Researcher: How does a small helical binder grip a surface where leucines, alanines and tryptophans lie among charged side chains? It has to cover the greasy parts without leaving charges buried and unpaired. The target is a bacterial transcriptional regulator of the HxlR family.

Target sequence: MKSKIDWEEAYAACEALTENEDSLTRDIVTGISEKWTLWTLAELAAEEAPLRFSRIMERVEGVSQKSLTKVLRQLERDGLITRKVFAEVPPRVEYATTDLALEMLELVHPLWKWAAANVAKFQAAQTSYDLRQKKN

Starting 64-residue binder: SEEEDEEIEEILEEALRFLRKELEILSRLAASGGSSKVRRMYFRVFAMFFRIQNRLEKVKERRR

Backbone model:
């Protein structure tokens, strides 16, 4: 039975990337680990209709306006959300996920499940490390 | 009070266990060609998990 990861295929895919493409790939993957980013995407994906900024802030409890603005700007730049401005007075702005973001969110679940299943191991390792640092 | 916080923490942890089970079921249904309704429900449960986890973290900080 083959490994879950085809290392030869994975290596070949990485070798095909230019330096700029490789850097972007790493930035996308690391970006989803930021505290507000994944939660914001999940809240947008959960709703049938696009959401306004204030509605998103209500859903992502505790996020500051500054942090949410930064998150939404980066997500739009990465093609994970769309931002639509309606010409009203005052202007109405709405946000929604793209199909790419939905695909990303579905890929997060297996990793998250693995981490949750191993919480006791992580806790034991942290406790052991902390005790060694205190020299007790 | 500390008694209320302990009860709240237990309720939130139980909620997280339930939501994990729902996510697993919905993930499998979505992967087997589930409808857009199944996918939307998956994301709703995923979003709820973040909300409950955030509230649990706040309660635990109070109980330190």
């Amino acid at each position: 039975m083959k490994s879950k990861i085809d290392w030869e295929e994975a290596y070949a895919a990485c070798e095909a990337l230019t330096e700029n493409e490789d850097s972007l790939t790493r930035d996308i993957v690391t970006g989803i680990s930021e505290k507000w980013t994944l939660w914001t995407l999940a809240e947008l994906a959960a709703e049938e209709a696009p959401l306004r900024f204030s509605r998103i802030m209500e859903r992502v409890e505790g996020v500051s306006q500054k942090s949410l603005t930064k998150v939404l700007r980066q997500l739009e730049r990465d093609g994970l959300i769309t931002r639509k401005v309606f010409a009203e007075v005052p202007p109405r702005v709405e946000y929604a996920t793209t199909d790419l973001a939905l695909e990303m969110l579905e890929l997060v679940h297996p990793l998250w499940k693995w981490a949750a299943a191993n919480v006791a191991k992580f806790q034991a390792a942290q406790t052991s490390y902390d005790l060694r640092q205190k020299k007790n | 009070s500390e008694e209320e916080d302990e009860e709240i923490e237990e309720i939130l942890e139980e909620a997280l266990r339930f939501l994990r089970k729902e996510l697993e079921i919905l993930s499998r249904l979505a992967a087997s060609g589930g409808s857009s309704k199944v996918r939307r429900m998956y994301f709703r449960v995923f979003a709820m998990f973040f909300r409950i986890q955030n509230r649990l973290e706040k309660v635990k900080e109070r109980r330190r």

Modeller: The binder's second helix makes most of the contacts, with help from its first. Every structure and outcome here comes from a prediction model, with nothing measured in a lab. Swaps are always in the binder, and each design is compared with the working design, the best so far.

Researcher: In the binder, Arg44 hydrogen-bonds to the backbone of the target's Ala46, and Ala47 sits against the target's Ala42 and Glu43. What happens to affinity with R44L/A47H?

Modeller: Predicted affinity falls sharply, and no reliable binding arrangement emerges. Leucine cannot make that side-chain hydrogen bond, and histidine may be too big for alanine's place. Either could be responsible.

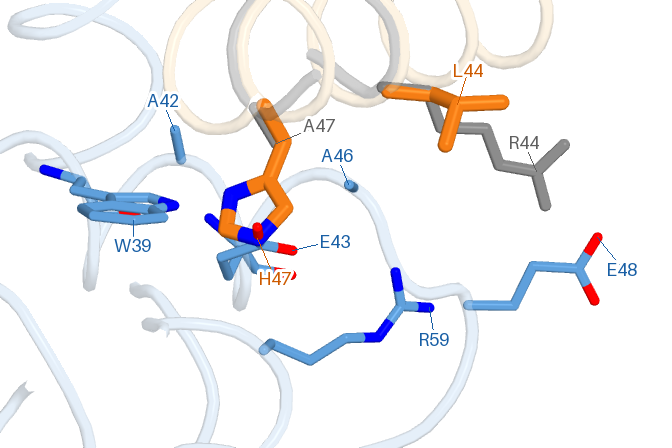
R44L/A47H laid onto the earlier design's pose near target Ala42, Glu43 and Ala46, with old side chains gray, new ones orange and target residues blue. These views use one predicted model apiece and draw its polar contacts as dashes; the text follows the consensus of the predictions, so the two can differ.

Researcher: Binder Phe46 touches the target's Leu105 and Val108, while Phe50 covers its Leu38, Trp39 and Ala42. What's the verdict on F46Y/F50D?

Modeller: Very unfavourable in the prediction, with no trustworthy pose. Both swaps bring polar groups to a greasy surface, and stripping water from aspartate is probably especially costly.

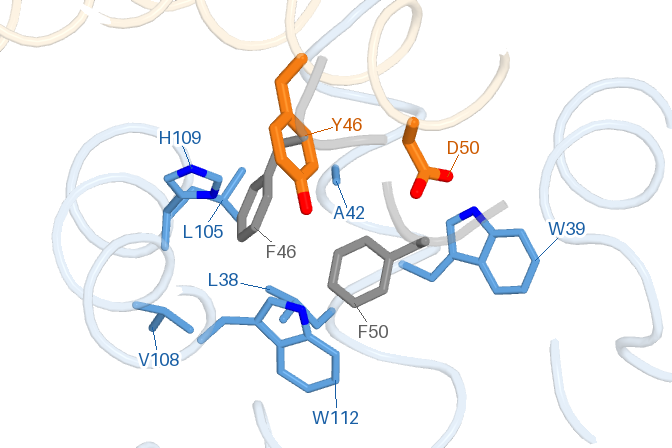
F46Y/F50D with target Leu38, Trp39, Ala42, Leu105 and Val108.

Researcher: Binder Glu24 pairs with target Lys113, and Arg51 with target Glu43. Asn54 hydrogen-bonds to the target's Glu61 backbone and, like Arg51, touches its Trp39. Is E24K/R51K/N54H favourable or unfavourable?

Modeller: Unfavourable for predicted binding, and the placement becomes uncertain. Turning a salt bridge with Lys113 into a meeting of positive charges is a plausible cause, though the swaps aren't separated.

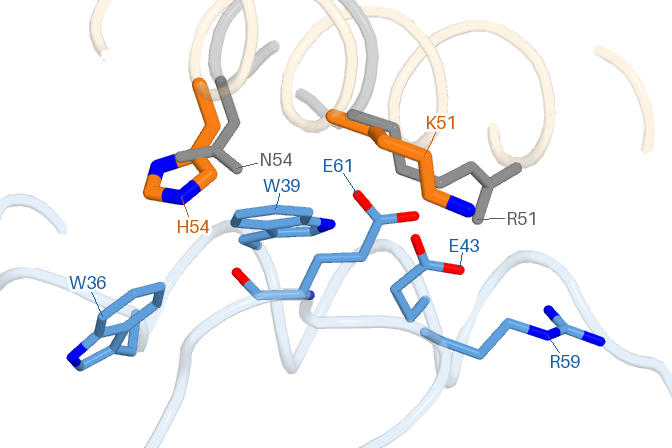
R51K and N54H near target Trp39, Glu43 and Glu61.

Researcher: On the binder's first helix, Arg20 grazes target Ala116, Glu24 has that salt bridge, and Arg28 makes no lasting contact. Does R20M/E24D/R28E lose or gain affinity?

Modeller: It gains predicted affinity and becomes the working design. Met20 lies against the target's Trp112, Asp24 keeps the Lys113 bridge and adds a backbone hydrogen bond with target His109, and Glu28 just reaches Lys113. Binder Arg39 and Tyr42 also pick up contacts. Covering the tryptophan and placing less positive charge near the lysine could both help.

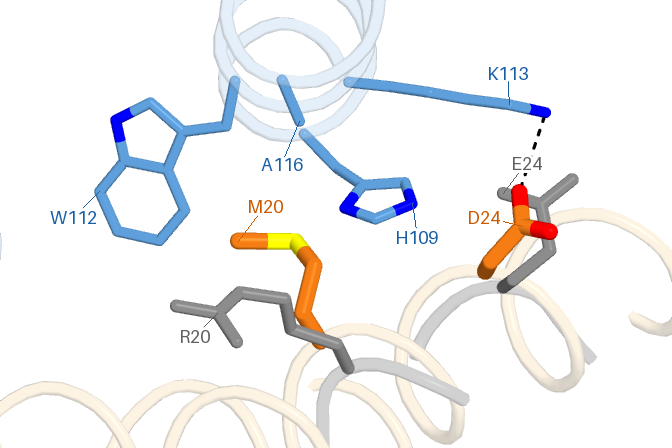
R20M and E24D with target His109, Trp112, Lys113 and Ala116.

Researcher: Binder Arg39 pairs with target Glu106 and touches Leu102. Ala47 still meets Ala42 and Glu43, and Phe50's patch now includes Trp112. Does R39N/A47I/F50L compromise binding?

Modeller: Yes, severely, by the prediction, leaving no dependable pose. Asparagine gives up the charge, isoleucine adds bulk at a close approach, and leucine offers less surface than phenylalanine. Any of these might contribute.

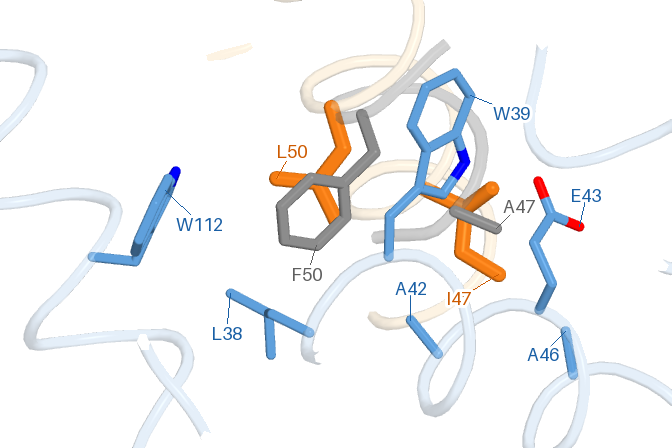
A47I and F50L with target Leu38, Trp39, Ala42 and Glu43.

Researcher: R39Y/A47V/N54D changes the binder's Glu106 partner, the same alanine, and the asparagine beside the target's Trp39 and Glu61. Gain or loss?

Modeller: Seemingly a large loss, as the predicted complex is unreliable. Even valine may crowd position 47, but the salt bridge also goes, and Asp54 would bring negative charge near Glu61.

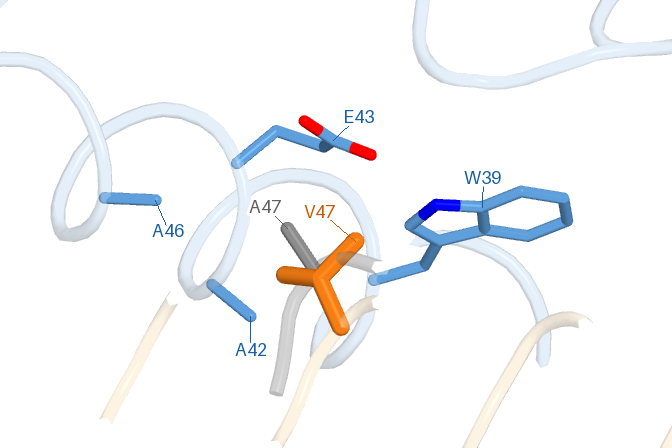
A47V beside target Trp39, Ala42, Glu43 and Ala46.

Researcher: Binder Gly33 has no regular target contact, and Phe49 rests on target Trp112. What does G33S/F49V do to affinity?

Modeller: Predicted affinity rises, and both swaps are carried forward. Val49 still touches Trp112, while Ser33 stays off the interface. Binder Phe46 now reaches target Ala42, although Asp24's backbone hydrogen bond and Tyr42's contact with target Glu106 disappear. A smaller residue at 49 may let the helix settle differently, but the contacts don't clearly explain the gain.

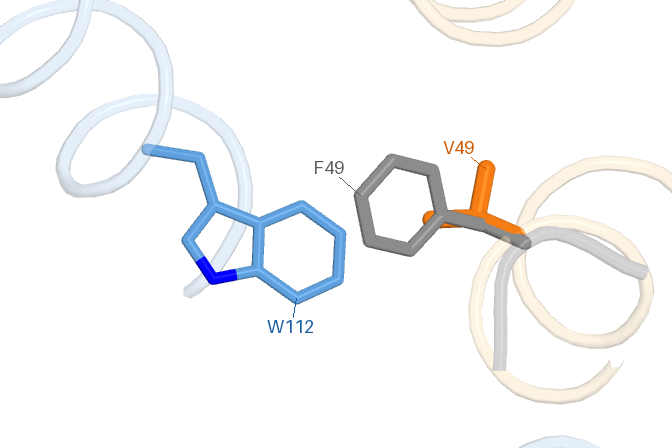
F49V beside target Trp112.

Researcher: And the verdict on A47L/F50M, replacing the binder's alanine against target Ala42 and Glu43 and its ring over Leu38 and Trp39?

Modeller: Strongly unfavourable, with much weaker predicted binding and no credible pose. Both replacements are hydrophobic, so shape is the likelier problem: too much bulk at 47, no flat ring at 50, or both.

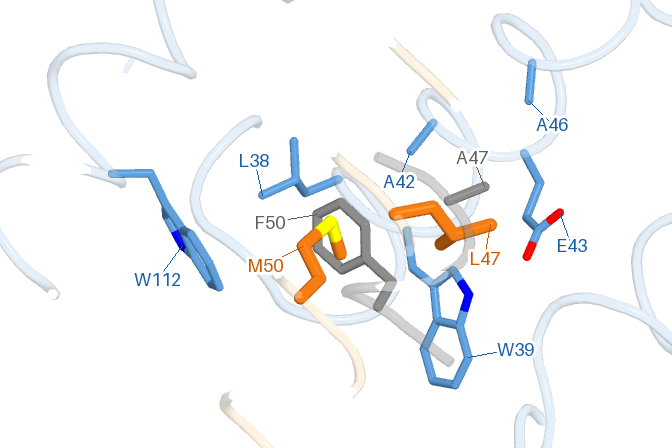
A47L/F50M with target Leu38, Trp39, Ala42 and Glu43.

Researcher: Binder Phe43 nestles among the target's Ala45, Leu102, Leu105 and Glu106, while Arg39 and Arg51 pair with its Glu106 and Glu43. Is R39K/F43Y/R51K favourable?

Modeller: It looks neutral in the prediction, so the working design stays. Lys39 loses the salt bridge, but Tyr43 hydrogen-bonds to Glu106 and keeps the hydrophobic contacts. Lys51 retains the Glu43 pairing and bonds to the target's Arg59 backbone. Gains and losses may cancel.

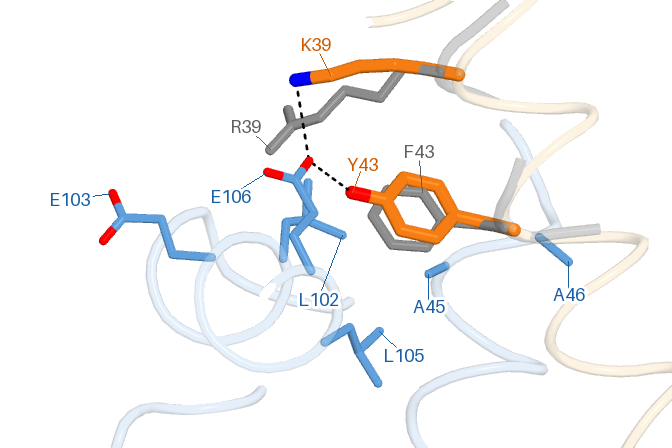
F43Y and R39K with target Ala45, Leu102, Leu105 and Glu106.

Researcher: R44L/F50L/R55F replaces the binder's hydrogen bond donor to target Ala46, its ring at 50, and its salt bridge partner for target Glu61. Is affinity lost or gained?

Modeller: Lost, according to the model. Leu44 touches Ala46 without the hydrogen bond, Leu50 keeps Leu38 and Trp39 but misses Ala42 and Trp112, and Phe55 only brushes Glu61. Each loss could matter. A pose survives with both leucines, which points toward their companion swaps, including those at 47, in the earlier collapses.

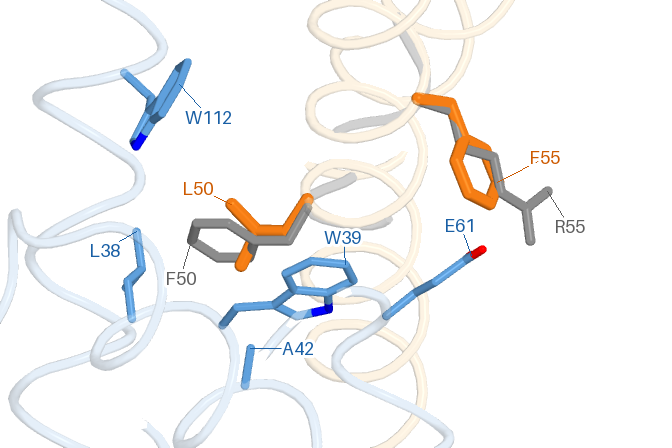
F50L and R55F with target Leu38, Trp39, Ala42, Glu61 and Trp112.

Researcher: Binder Leu23 lies against target His109 and Trp112. Asp24 hydrogen-bonds to His109 and pairs with Lys113. Does L23H/D24Q compromise binding?

Modeller: Yes, predicted binding is weaker. His23 hydrogen-bonds to His109 but leaves Trp112, and Gln24 trades the salt bridge for a hydrogen bond to Lys113. The new bonds apparently don't repay the lost packing and charge pairing.

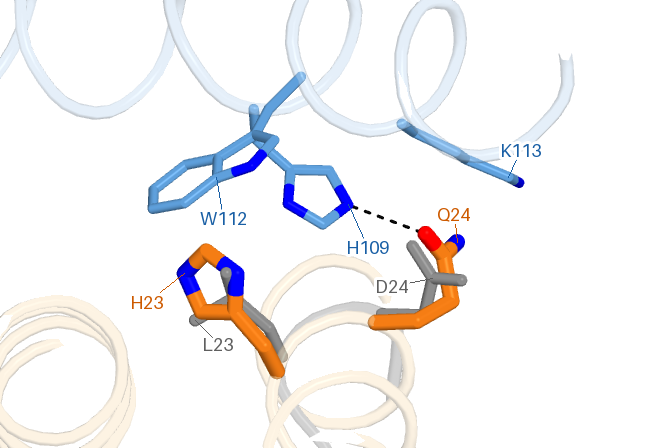
L23H/D24Q with target His109, Trp112 and Lys113.

Researcher: Binder Ser27 skims target His109, and Ala47 faces Ala42 and Glu43. Is S27Y/A47Y a gain or a loss?

Modeller: Seemingly a heavy loss, with no convincing predicted pose. Five larger residues at 47 have now accompanied that result. None is tested alone, but together they suggest the helices approach too closely there for more than a small side chain.

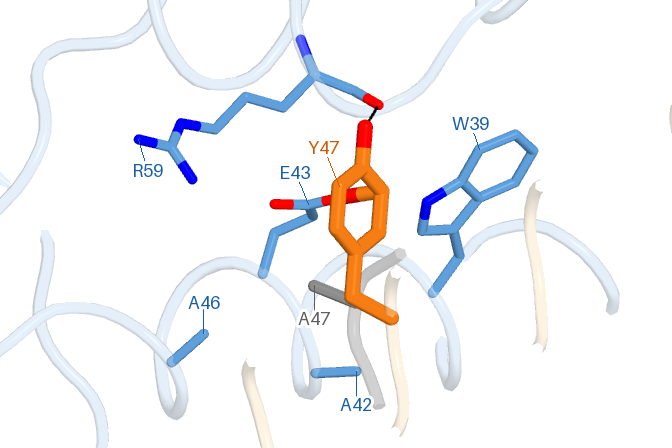
A47Y near target Trp39, Ala42, Glu43 and Ala46.

Researcher: Binder Phe43 sits by target Leu102 and Leu105, Arg44 bonds to Ala46, and Phe46 touches Ala42, Leu105, Val108 and Trp112. What happens to affinity with F43L/R44L/F46M?

Modeller: Predicted affinity drops steeply, and the binder has no well-defined placement. Removing two rings and a hydrogen bond together may be too much, though this design cannot apportion the blame.

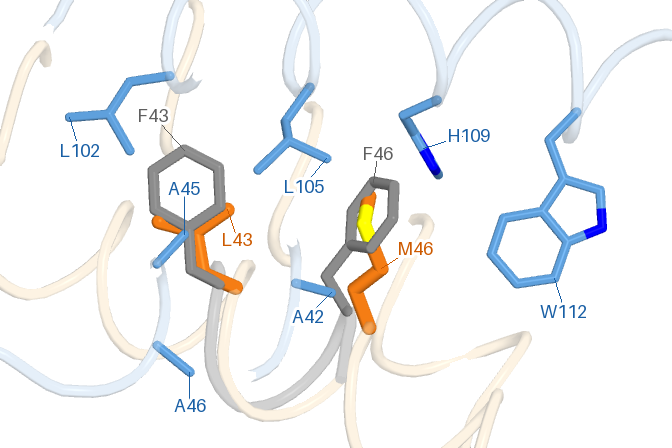
F43L and F46M with target Ala42, Ala45, Leu102, Leu105 and Trp112.

Researcher: What's the verdict on L23P/F43Y, changing the binder's leucine against target His109 and Trp112 and its ring beside Leu102, Leu105 and Glu106?

Modeller: Unfavourable, with far weaker predicted binding. Tyr43 again hydrogen-bonds to Glu106, but Pro23 keeps only His109. Binder Val49 also leaves Trp112, and new contacts elsewhere don't compensate. Since Tyr43 appears in a neutral design, proline is the likelier cause: it lacks the backbone NH that a helix uses for hydrogen bonding.

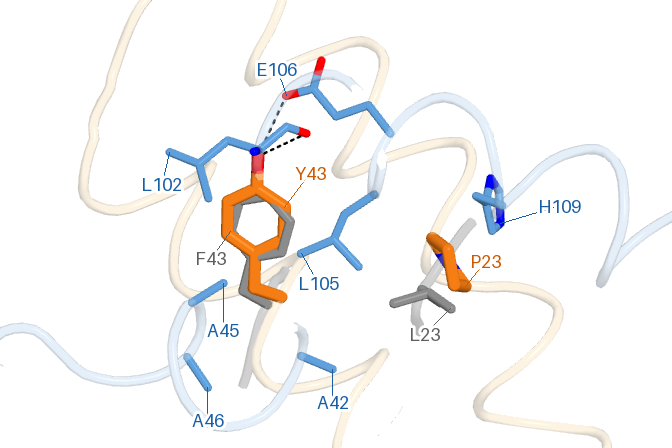
L23P/F43Y with target Leu102, Leu105, Glu106 and His109.

Researcher: Binder Phe46 lies among target Ala42, Leu105, Val108 and Trp112. Is F46M alone favourable or unfavourable?

Modeller: Favourable for predicted binding, and it joins the working design. Met46 touches the same residues, and binder Arg40 gains contact with target Ala46. A flexible chain may fit this hollow better than a rigid ring. That also shifts suspicion for the F43L/R44L/F46M result toward the two leucines.

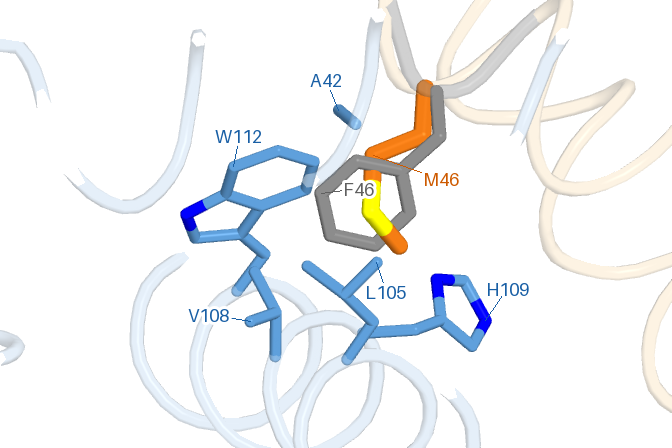
F46M with target Ala42, Leu105, Val108 and Trp112.

Researcher: Binder Arg44 bonds to the target's Ala46 backbone, and Val49 touches its Trp112. Does R44K/V49N lose or gain affinity?

Modeller: Neither, in the prediction, and it isn't kept. Lys44 preserves the hydrogen bond and adds a salt bridge to target Glu47, while Asn49 still meets Trp112. Binder Asp24 regains its backbone bond to target His109. Lysine seems able to do arginine's job, and position 49 apparently needn't be hydrophobic.

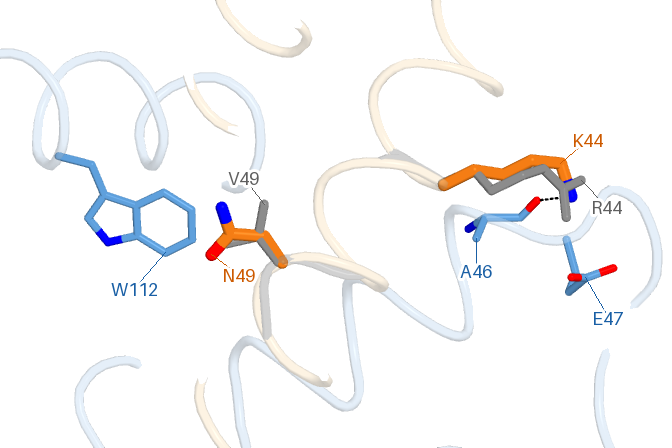
R44K/V49N with target Ala46, Glu47 and Trp112.

Researcher: Binder Lys21 and Leu29 make no persistent target contacts, and Arg51 now rests against target Trp39 and Glu61. Does K21R/L29A/R51K compromise binding?

Modeller: No, predicted binding matches the working design, which stays. Arg21 and Ala29 remain off the interface. Lys51 keeps both contacts and pairs with target Glu43, with no evident benefit, perhaps because an exposed salt bridge competes with water.

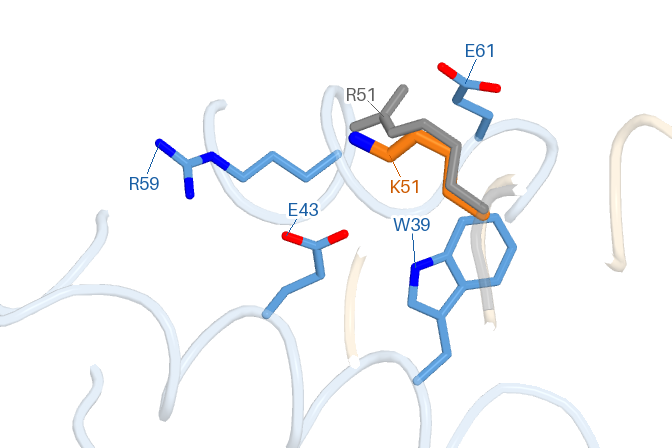
R51K with target Trp39, Glu43, Arg59 and Glu61.

Researcher: M20L/R51K combines that swap beside target Trp39 and Glu61 with a change to the binder's methionine on Trp112. Gain or loss?

Modeller: Seemingly a wash for predicted binding, so neither is adopted. Lys51 behaves as before, Leu20 hardly reaches Trp112, and binder Met46 loses target Val108. Close packing at 20 may therefore be dispensable.

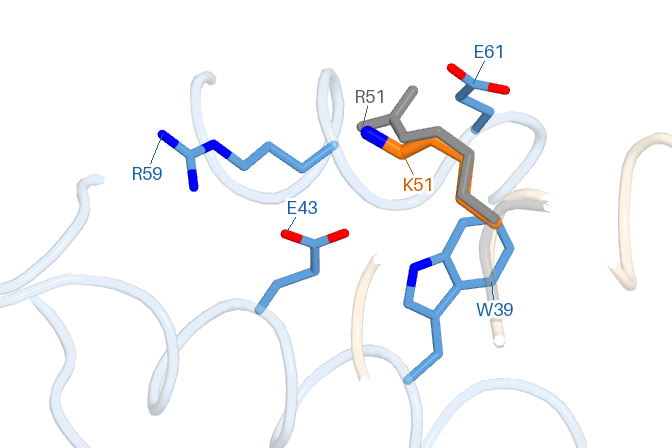
R51K among target Trp39, Glu43 and Glu61.

Researcher: Binder Phe50 spans target Leu38, Trp39, Ala42 and Trp112. What happens to affinity with F50V alone?

Modeller: Predicted affinity falls. Val50 keeps the other contacts but misses Ala42. Binder Met46 also loses Ala42 and Val108, and Arg40 loses target Ala46. The large ring probably both fills this patch and helps seat its neighbours.

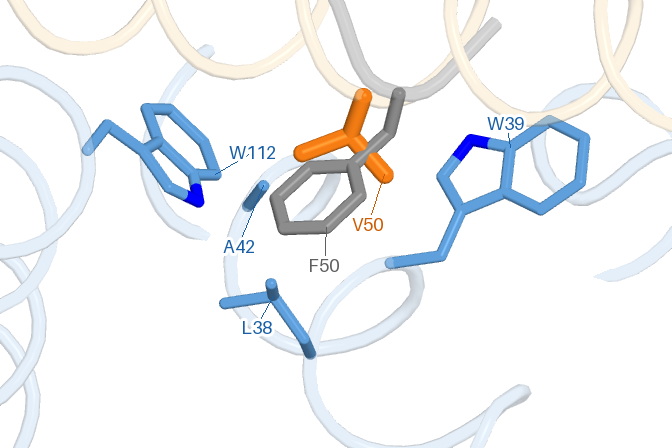
F50V with target Leu38, Trp39, Ala42 and Trp112.

Researcher: Which design is best overall?

Modeller: The one carrying R20M/E24D/R28E/G33S/F46M/F49V. Its modelled interface is confident, and it is predicted to bind far better than the start.

Final sequence: SEEEDEEIEEILEEALRFLMKELDILSELAASSGSSKVRRMYFRVMAMVFRIQNRLEKVKERRR

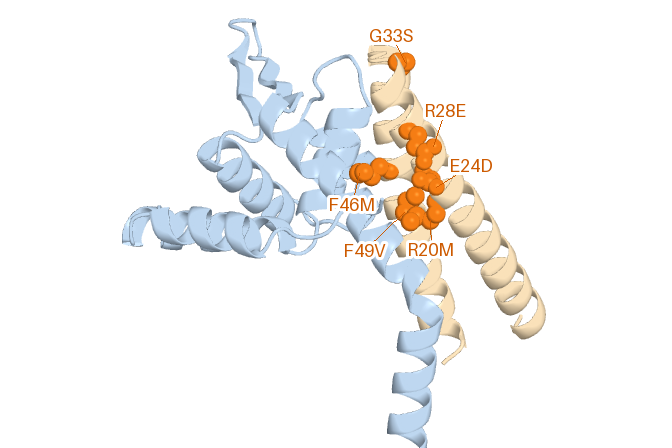
The final complex, target pale blue and binder pale orange, with side chains that differ from the start as orange spheres.

Researcher: So what does this target want from a binder?

Modeller: The predictions favour a closely fitted hydrophobic face on the binder's second helix. That means phenylalanine at 50 over the target's Leu38, Trp39 and Ala42, methionine at 46 against its Leu105 and Val108, an aromatic ring at 43 by its Leu102, and little alanine at 47. Position 49 needs no ring. On the first helix, they favour leucine at 23 against target His109 and Trp112, and an acid at 24 facing Lys113.

Around that face, the best design keeps Arg39 and Arg55 for the target's Glu106 and Glu61, and Arg40 and Arg44 for backbone hydrogen bonds around its Ala46. Lysine appears acceptable at binder positions 44 and 51. The predictions argue against bulk at 47, smaller or charged residues at 50, proline at 23 and loss of the acid at 24, though only the preferences at 46 and 50 are backed by single swaps.